A tryptophan flanked by a proline and a cysteine is the landmark of this site on the DSBA-like thioredoxin domain-containing protein from Chlorella. Helices, loops and strands all contribute to the surface around it.

The target: MAQRPVVRVDVWSDISCPWCWVGKKRMDQALAQLEQVDFEVVYHAYVIDHKTDPGGEQYLAYNRRRWGGDGWTGDLRRSGSPDGATFADWVWWPSSLKGHQLLLLAQEQGKGREAKDLLLRYTYEQGENVSDIGTLVRAGRELGLDEGEVRRHLAEDRGRAAVLRDDETGKRELGISGVPYFIVGPGGGGGGEPGRRYALSGAQPAAAFVKAVGKVLAEQAG

The starting 87-residue minibinder: MRKGIEFFLDDDVLKELLKFLKEVRDNGFTEESADEIWFLLRDFGIDDFFEKALSAYGISDKDDFYDNFEDFIDYAIKLLEKQLEKQ

Predicted starting complex, target first:
Amino acid sequence: MAQRPVVRVDVWSDISCPWCWVGKKRMDQALAQLEQVDFEVVYHAYVIDHKTDPGGEQYLAYNRRRWGGDGWTGDLRRSGSPDGATFADWVWWPSSLKGHQLLLLAQEQGKGREAKDLLLRYTYEQGENVSDIGTLVRAGRELGLDEGEVRRHLAEDRGRAAVLRDDETGKRELGISGVPYFIVGPGGGGGGEPGRRYALSGAQPAAAFVKAVGKVLAEQAG
Amino acid sequence: MRKGIEFFLDDDVLKELLKFLKEVRDNGFTEESADEIWFLLRDFGIDDFFEKALSAYGISDKDDFYDNFEDFIDYAIKLLEKQLEKQ
């Protein structure tokens, strides 16, 4: 059997970021088009605002206070609609730390992509508050994680250091100043030969991902 | 510092942005044109690339941007043309 090439995608993303929902849809569409490639998708935490109320805030009230307006919602809906990124009412601007802690736990169990999708759907399509531990425990159960383990993980604040480390690394070492942010490169970890990696900033079209993956594959074959 | 990482933009996005920037250059600079550029950058999801170009050019705030808009747009066009050639 021929061994399929492996491509790694590192994603800096925040649950409170509505463009991260659009970007996820566009990335997932691109990866689905590339059926002969095995993808290693690794989510890294990015925290837009560490000072968000721990219980979350009303979404548009937060955005008016922090950013001066909410006129961007129409443009965002128009941009996301063709990709299936839908936005219901703007209910909760979440404090995303515990959501990231759940996501990293899920990712350790191979469910990172499903968890990111679920938490973004909770927030933007269902009006759920992913700041709330009870909501996150329900999300964990939907993901097939052990409910008691999820509850203890979140109640005991496990994984917080890993979330903060991801956030610091993205901001300080990689210079990331906005999300979503993607790095596409060789996967599988074999050989120790670093291949070229490509950074895609923002919710670029699916075609950009397809092209970036193509460049990685061409360099692996060379 | 991004060792071994190259910034990548879709060729069609680059071409559309170049076309737009050249239209702004040719038709005149206004605060409305500057705001329109910012909205377009967000629609294409490349505002981080553009903000890094502002920083590299030495623009640190909105007043600097408006004061240097014409020269910055010429710089940005050259930067994007070079990026397109590289890709």
């Amino acid at each position: 059997m021929a061994q399929r090439p492996v491509v790694r995608v590192d994603v800096w993303s925040d649950i409170s970021c509505p463009w991260c929902w659009v970007g996820k849809k566009r990335m997932d569409q691109a990866l689905a088009q590339l059926e002969q490639v095995d993808f290693e998708v690794v989510y890294h935490a990015y925290v837009i605002d560490h000072k968000t109320d721990p219980g979350g805030e009303q979404y548009l009230a937060y955005n008016r206070r922090r950013w001066g307006g909410d006129g961007w919602t129409g443009d965002l809906r128009r941009s996301g609609s063709p990709d299936g990124a839908t936005f219901a009412d703007w209910v909760w601007w979440p404090s995303s730390l515990k959501g990231h802690q759940l996501l990293l736990l899920a990712q350790e169990q191979g469910k990172g992509r499903e968890a990111k999708d679920l938490l973004l759907r909770y927030t933007y399509e269902q009006g759920e508050n992913v700041s709330d531990i009870g909501t996150l425990v329900r999300a964990g159960r939907e993901l097939g994680l052990d409910e008691g383990e999820v509850r203890r993980h979140l109640a005991e604040d496990r994984g917080r250091a890993a979330v903060l480390r991801d956030d610091e690394t993205g901001k300080r070492e990689l210079g990331i100043s906005g999300v979503p942010y993607f790095i596409v490169g060789p996967g599988g970890g074999g050989g120790g030969e670093p291949g070229r990696r490509y950074a895609l900033s923002g919710a670029q079209p699916a075609a950009a991902f397809v092209k970036a993956v193509g460049k990685v594959l061409a360099e692996q074959a060379g | 510092m991004r060792k071994g990482i190259e910034f990548f933009l879709d060729d069609d996005v680059l071409k559309e942005l170049l076309k737009f920037l050249k239209e702004v250059r040719d038709n005149g600079f206004t605060e409305e044109s500057a705001d329109e550029i910012w909205f377009l950058l967000r629609d294409f999801g490349i505002d981080d690339f553009f903000e890094k170009a502002l920083s590299a050019y030495g623009i640190s705030d909105k007043d600097d941007f408006y004061d240097n808009f014409e020269d910055f747009i010429d710089y940005a066009i050259k930067l994007l043309e070079k990026q397109l050639e590289k890709q």

Every structure and every effect on binding below came from computation, not experiment. Each step mutated the baseline, meaning the best design so far. Mutated positions are always the binder's.

Bearing D48P in helix 3, the binder was predicted to bind about as well as the start. Neither could be placed reliably on the target, so there were no contacts to compare, and the start remained the baseline.

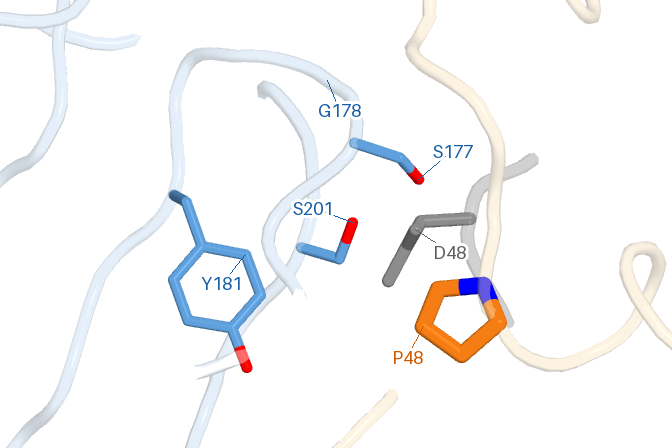
D48P near target S177, G178, Y181 and S201, with the old side chain gray, the new one orange and target residues blue. Throughout, dashed lines are the polar contacts of just the one model drawn; only those that persist from model to model count as bonds in the text.

The modelled interface for I46L, also in helix 3, was on a par with the baseline's. Swapping one aliphatic shape for another left the docking uncertain, and it was not kept.

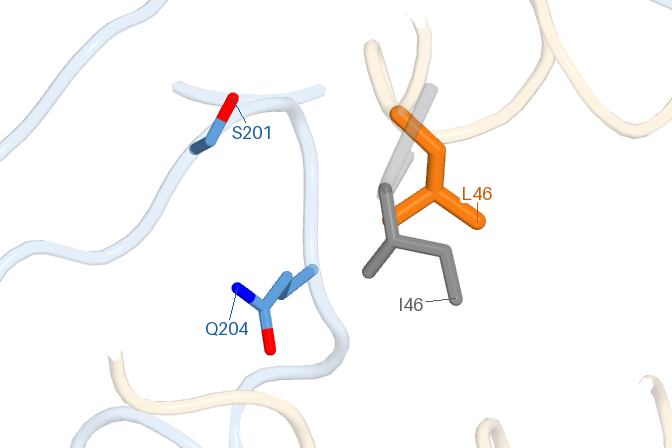
I46L with target S201 and Q204.

Variant F8M+K52R also came out at predicted parity. The loop position stayed hydrophobic, the helix 3 position stayed positive, and no trustworthy pose emerged. The baseline stood.

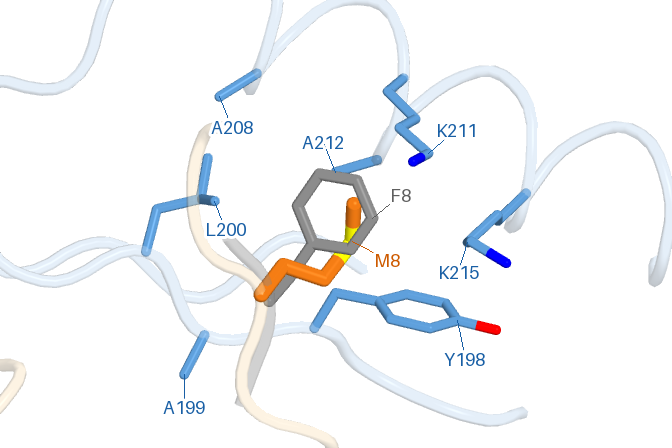
F8M with target Y198, L200, K211 and neighbours.

With L9M+D43G, predicted binding went up, and the pair became the baseline. The binder now had a defined pose: its loop residue M9 rested against target Q204, and G43 in helix 2 grazed target W19. Removing an acid beside that indole may have helped, but neither mutation was tested alone.

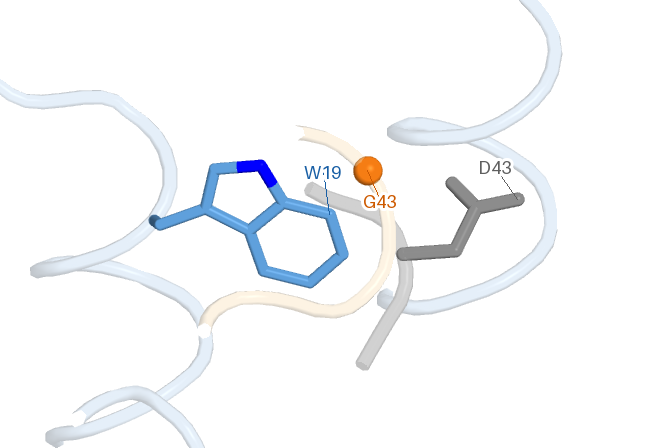
D43G beside target W19, with the old binder laid onto the new pose.

Carrying E31K, the binder was expected to bind with unchanged strength. This helix 2 position made no lasting target contact with either charge, which fits the indifference. It was not adopted.

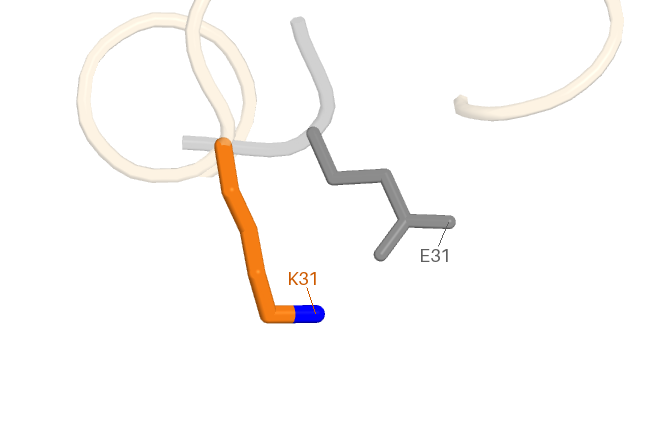
E31K, with no target residue close enough to draw.

The predicted interface for F8Q+D10W was far worse than the baseline's. Binder F8 had lain against target Y198, L200, A208, K211, A212 and K215, with backbone hydrogen bonds to A199 and Q204. Its loop neighbour D10 had formed a salt bridge with target K211. The variant put a polar amide on a greasy patch and a bulky ring in place of the acid, and no longer docked convincingly. Either change could have been responsible.

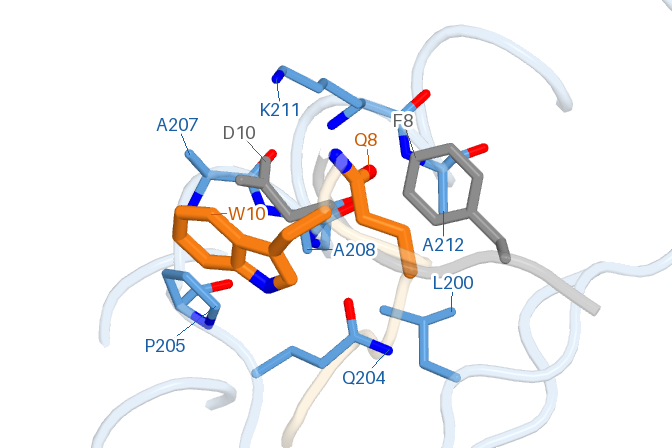
F8Q+D10W laid onto the earlier design's pose, near target L200, Q204, A208 and K211.

I5F+G45L brought a large loss in predicted affinity. Binder I5, in strand 1, had packed against target R197 and A199, while loop residue G45 had made a backbone hydrogen bond with target A203. Both replacements were bulkier, so crowding is a plausible reason the pose dissolved, though the blame cannot be divided.

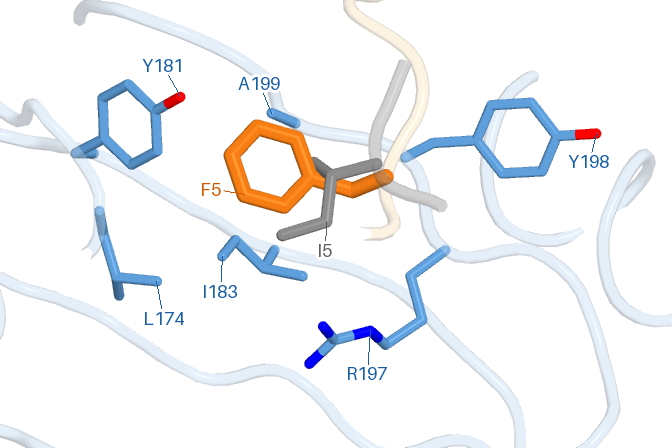
I5F with target Y181, I183, R197, A199 and neighbours.

For R2K+F39V, computed binding stayed put, and so did the baseline. In helix 2, F39 had touched target G68, G69 and W72, whereas valine reached only W72. Meanwhile K2 picked up a contact with target L174 that the arginine had lacked. The effects may have cancelled, or both may have been minor in this pose.

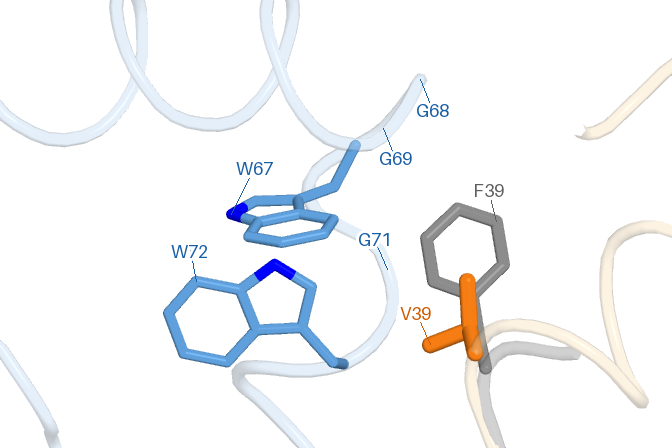
F39V with target W67, G68, G69, G71 and W72.

Bearing G43H, the binder was predicted to hold on about as strongly as before. Histidine leaned on target W67 and W72, where glycine had only brushed W19. The added contact bought nothing, so glycine stayed, but the position evidently did not have to be tiny.

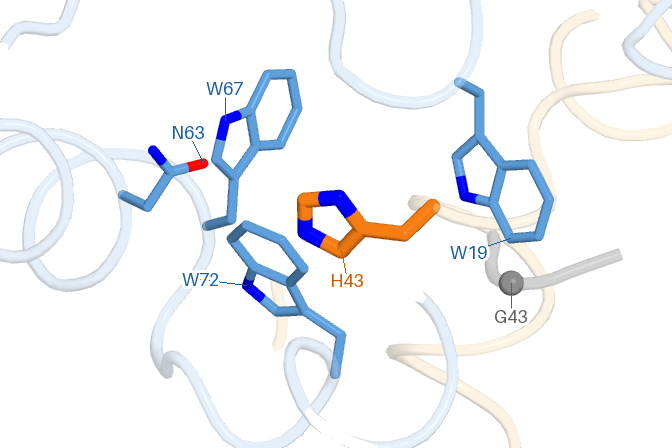
G43H with target W19, N63, W67 and W72, the old binder laid onto the new pose.

The modelled interface for F8L roughly equalled the baseline's. Leucine kept both backbone hydrogen bonds and the packing on target Y198, L200, A212 and K215. It gave up target A208 and K211, and binder D10 lost its salt bridge. A smaller hydrophobe apparently sufficed here, although F8 was retained.

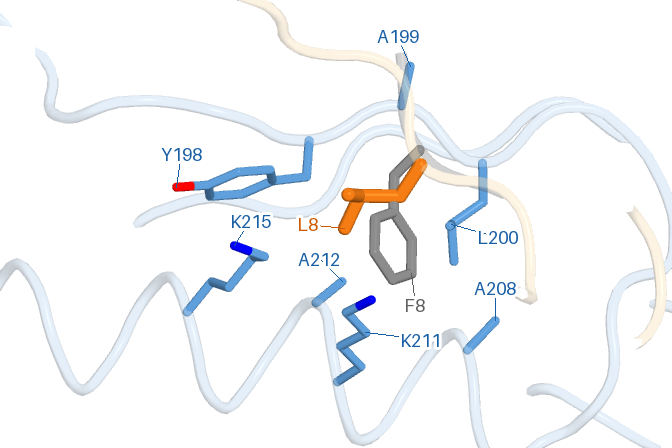
F8L with target Y198, A199, L200, A212 and neighbours.

Variant D35G showed a large gain in predicted affinity and became the baseline. The helix 2 aspartate had made no stable contact, and glycine only skimmed target W67, but the whole pose shifted. Binder D12 gained a salt bridge with target K211, E36 settled against target G71, and F39 reached target P18. In exchange, binder F8 and M9 let go of target Q204, and F39 left G69. Removing the charged side chain probably let helix 2 seat better among the target's tryptophans.

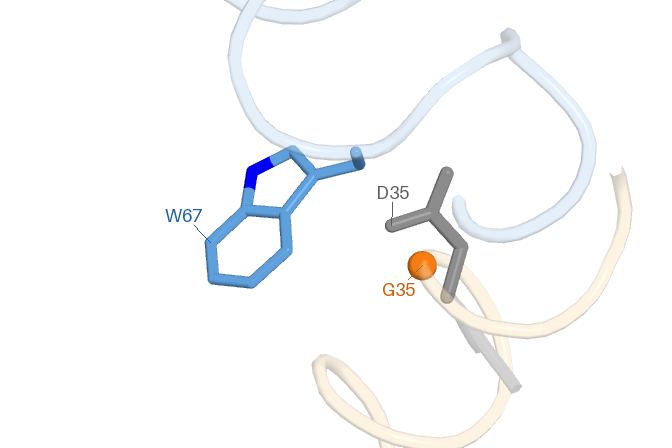
D35G beside target W67, with the old binder laid onto the new pose.

With E36L, predicted binding dropped sharply. This helix 2 side chain moved from target G71 to W72, while binder I5 lost target A199 and binder K62 lost target R66. Leucine on tryptophan sounds attractive, but those distant losses suggest that it disturbed the seating of the whole binder.

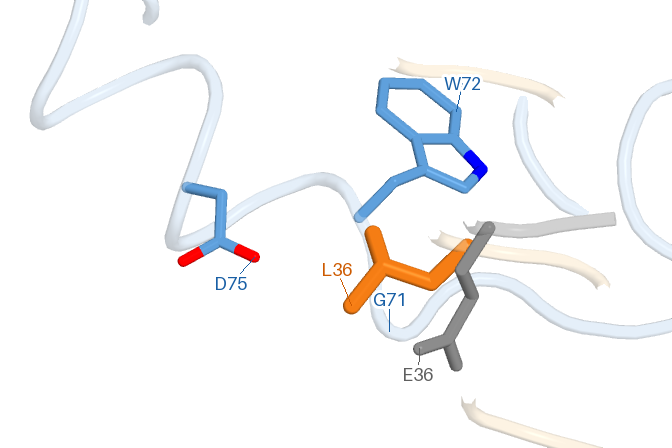
E36L with target G71, W72 and D75.

Carrying R2Y+F39I, the binder was expected to bind far less strongly. In the shifted pose, R2 had hydrogen-bonded to the backbone of target L174 and G175, and F39 had nestled among target P18, W19, W67, W72 and L76. Tyrosine kept only packing on L174. Isoleucine kept W67, W72 and a backbone hydrogen bond to W19, but lost the other packing, and binder D12's salt bridge also went. Both mutations shed contacts, so neither can be singled out.

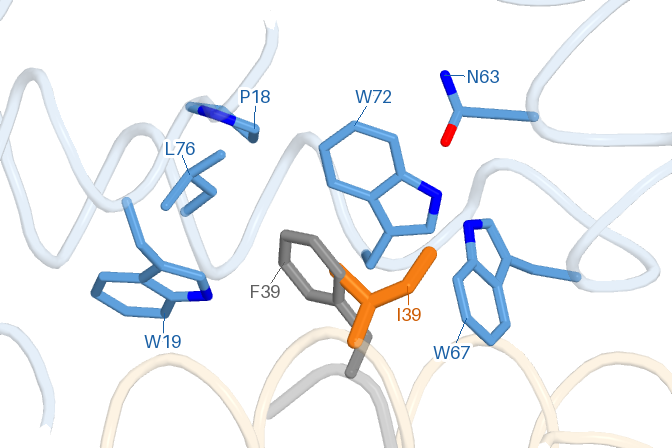
F39I with target P18, W19, W67, W72 and L76.

The predicted interface for E51K was better than the baseline's, and the mutation was carried forward. Glutamate at this helix 3 position had made no persistent contact, whereas lysine hydrogen-bonded to the backbone of target G175. Nearby, binder D48 gained packing on target S177 and hydrogen bonds to the backbone of S177 and G178, while binder R2 slipped off L174. Lysine can donate to a backbone carbonyl, as glutamate cannot, and this probably helped fasten the helix to the target loop.

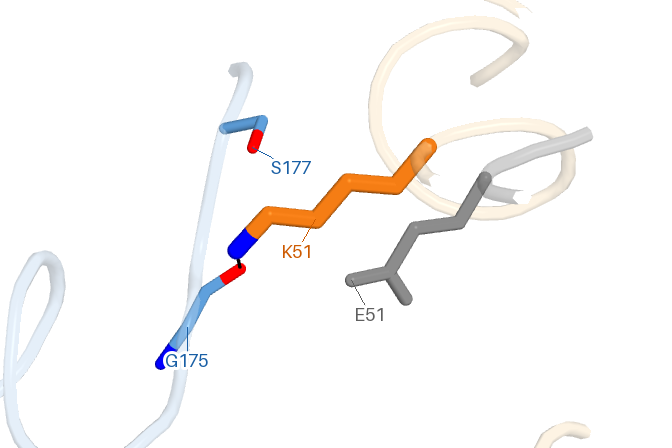
E51K with target G175 and S177.

E31K+E36Y gave a steep loss in predicted affinity. Binder K31 still touched nothing consistently. E36 had sat on target G71, close to the like charge of target D75; tyrosine kept G71, added packing on W72 and D75, and hydrogen-bonded to D75. Those contacts look favorable and do not explain the result. E31K had been neutral on an earlier baseline, so suspicion falls on the tyrosine, without proof.

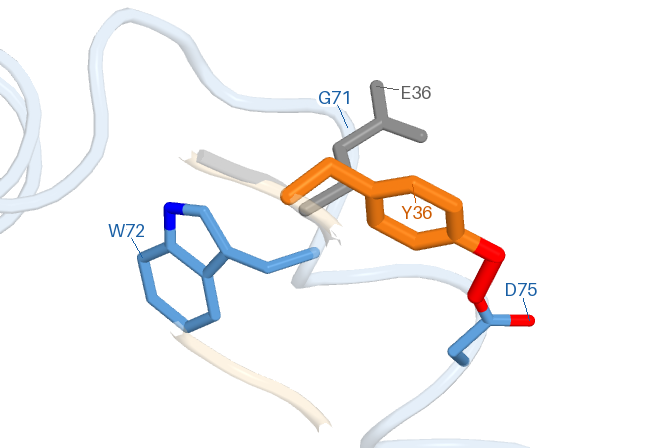
E36Y with target G71, W72 and D75.

For F65E, computed binding went far down. Neither residue at this helix 4 position held a target contact, yet binder F44 lost its backbone hydrogen bond to target Q204, and binder D47 and D48 lost their packing on target S177. The phenylalanine may have supported the binder's own fold, a job a charged side chain would do poorly.

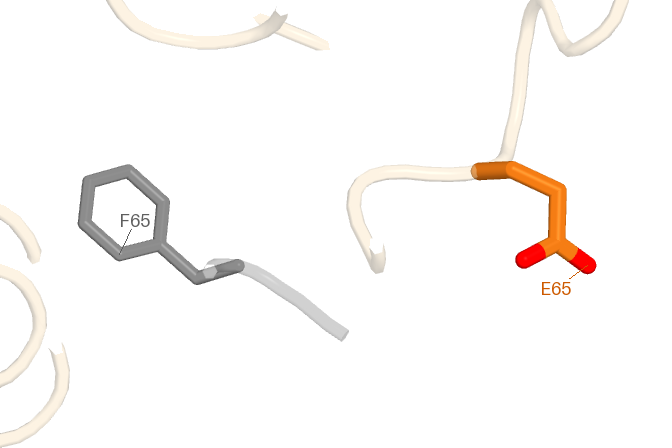
F65E with the old binder laid onto the new pose and no target residue close enough to draw.

Bearing F39Q, the binder was predicted to bind much more weakly. Glutamine preserved the backbone hydrogen bond to target W19 and contact with W67 and W72, but lost the packing on P18, W19 and L76, just as isoleucine had. This mutation stood alone, suggesting that the pocket rewarded a large nonpolar ring. Valine had been tolerated, but alongside R2K and before the pose shifted.

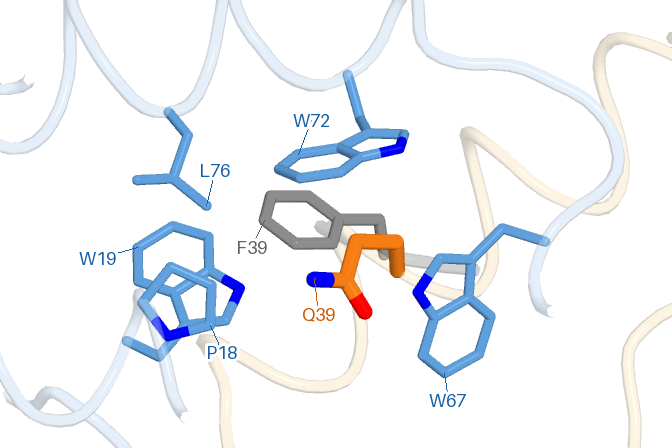
F39Q with target P18, W19, W67, W72 and L76.

The best design overall was L9M+D35G+D43G+E51K, which had a confidently modelled interface and was predicted to bind far better than the start.

Its sequence: MRKGIEFFMDDDVLKELLKFLKEVRDNGFTEESAGEIWFLLRGFGIDDFFKKALSAYGISDKDDFYDNFEDFIDYAIKLLEKQLEKQ

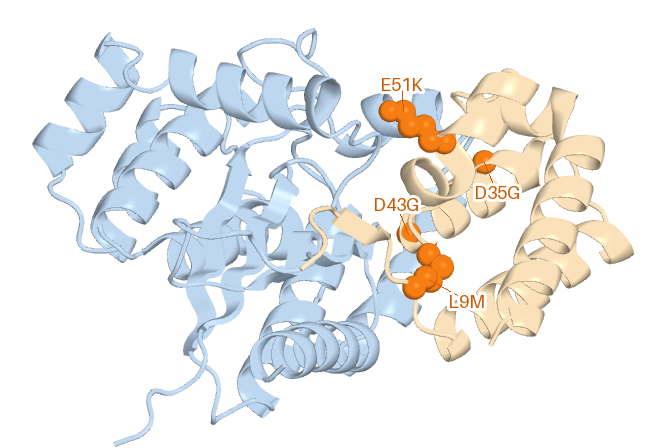
The whole final complex, target pale blue and binder pale orange, with side chains that differ from the start as orange spheres.

For this target, the predictions favored a phenylalanine at binder position 39, filling the pocket of target P18, W19, W67, W72 and L76. Around it they favored glycine over aspartate at 35, glycine or histidine at 43, and glutamate at 36 despite the nearby target D75.

Along the target strand, the best model paired the backbone of binder G4, E6 and F8 with target R197 and A199. Position 8 suited a hydrophobe, phenylalanine or leucine, against target Y198 and L200. Binder acids met the target's positive charges: E6 with R196, and D10 and D12 with K211. At the target loop from G175 to G178, the predictions favored lysine at binder position 51, with D48 hydrogen-bonding alongside.

They disfavored a polar residue at 39, leucine and probably tyrosine at 36, and an acid in place of F65, even away from the interface. Added bulk at 5 and 45, F8Q+D10W and R2Y+F39I also fared poorly in the models, though only as pairs.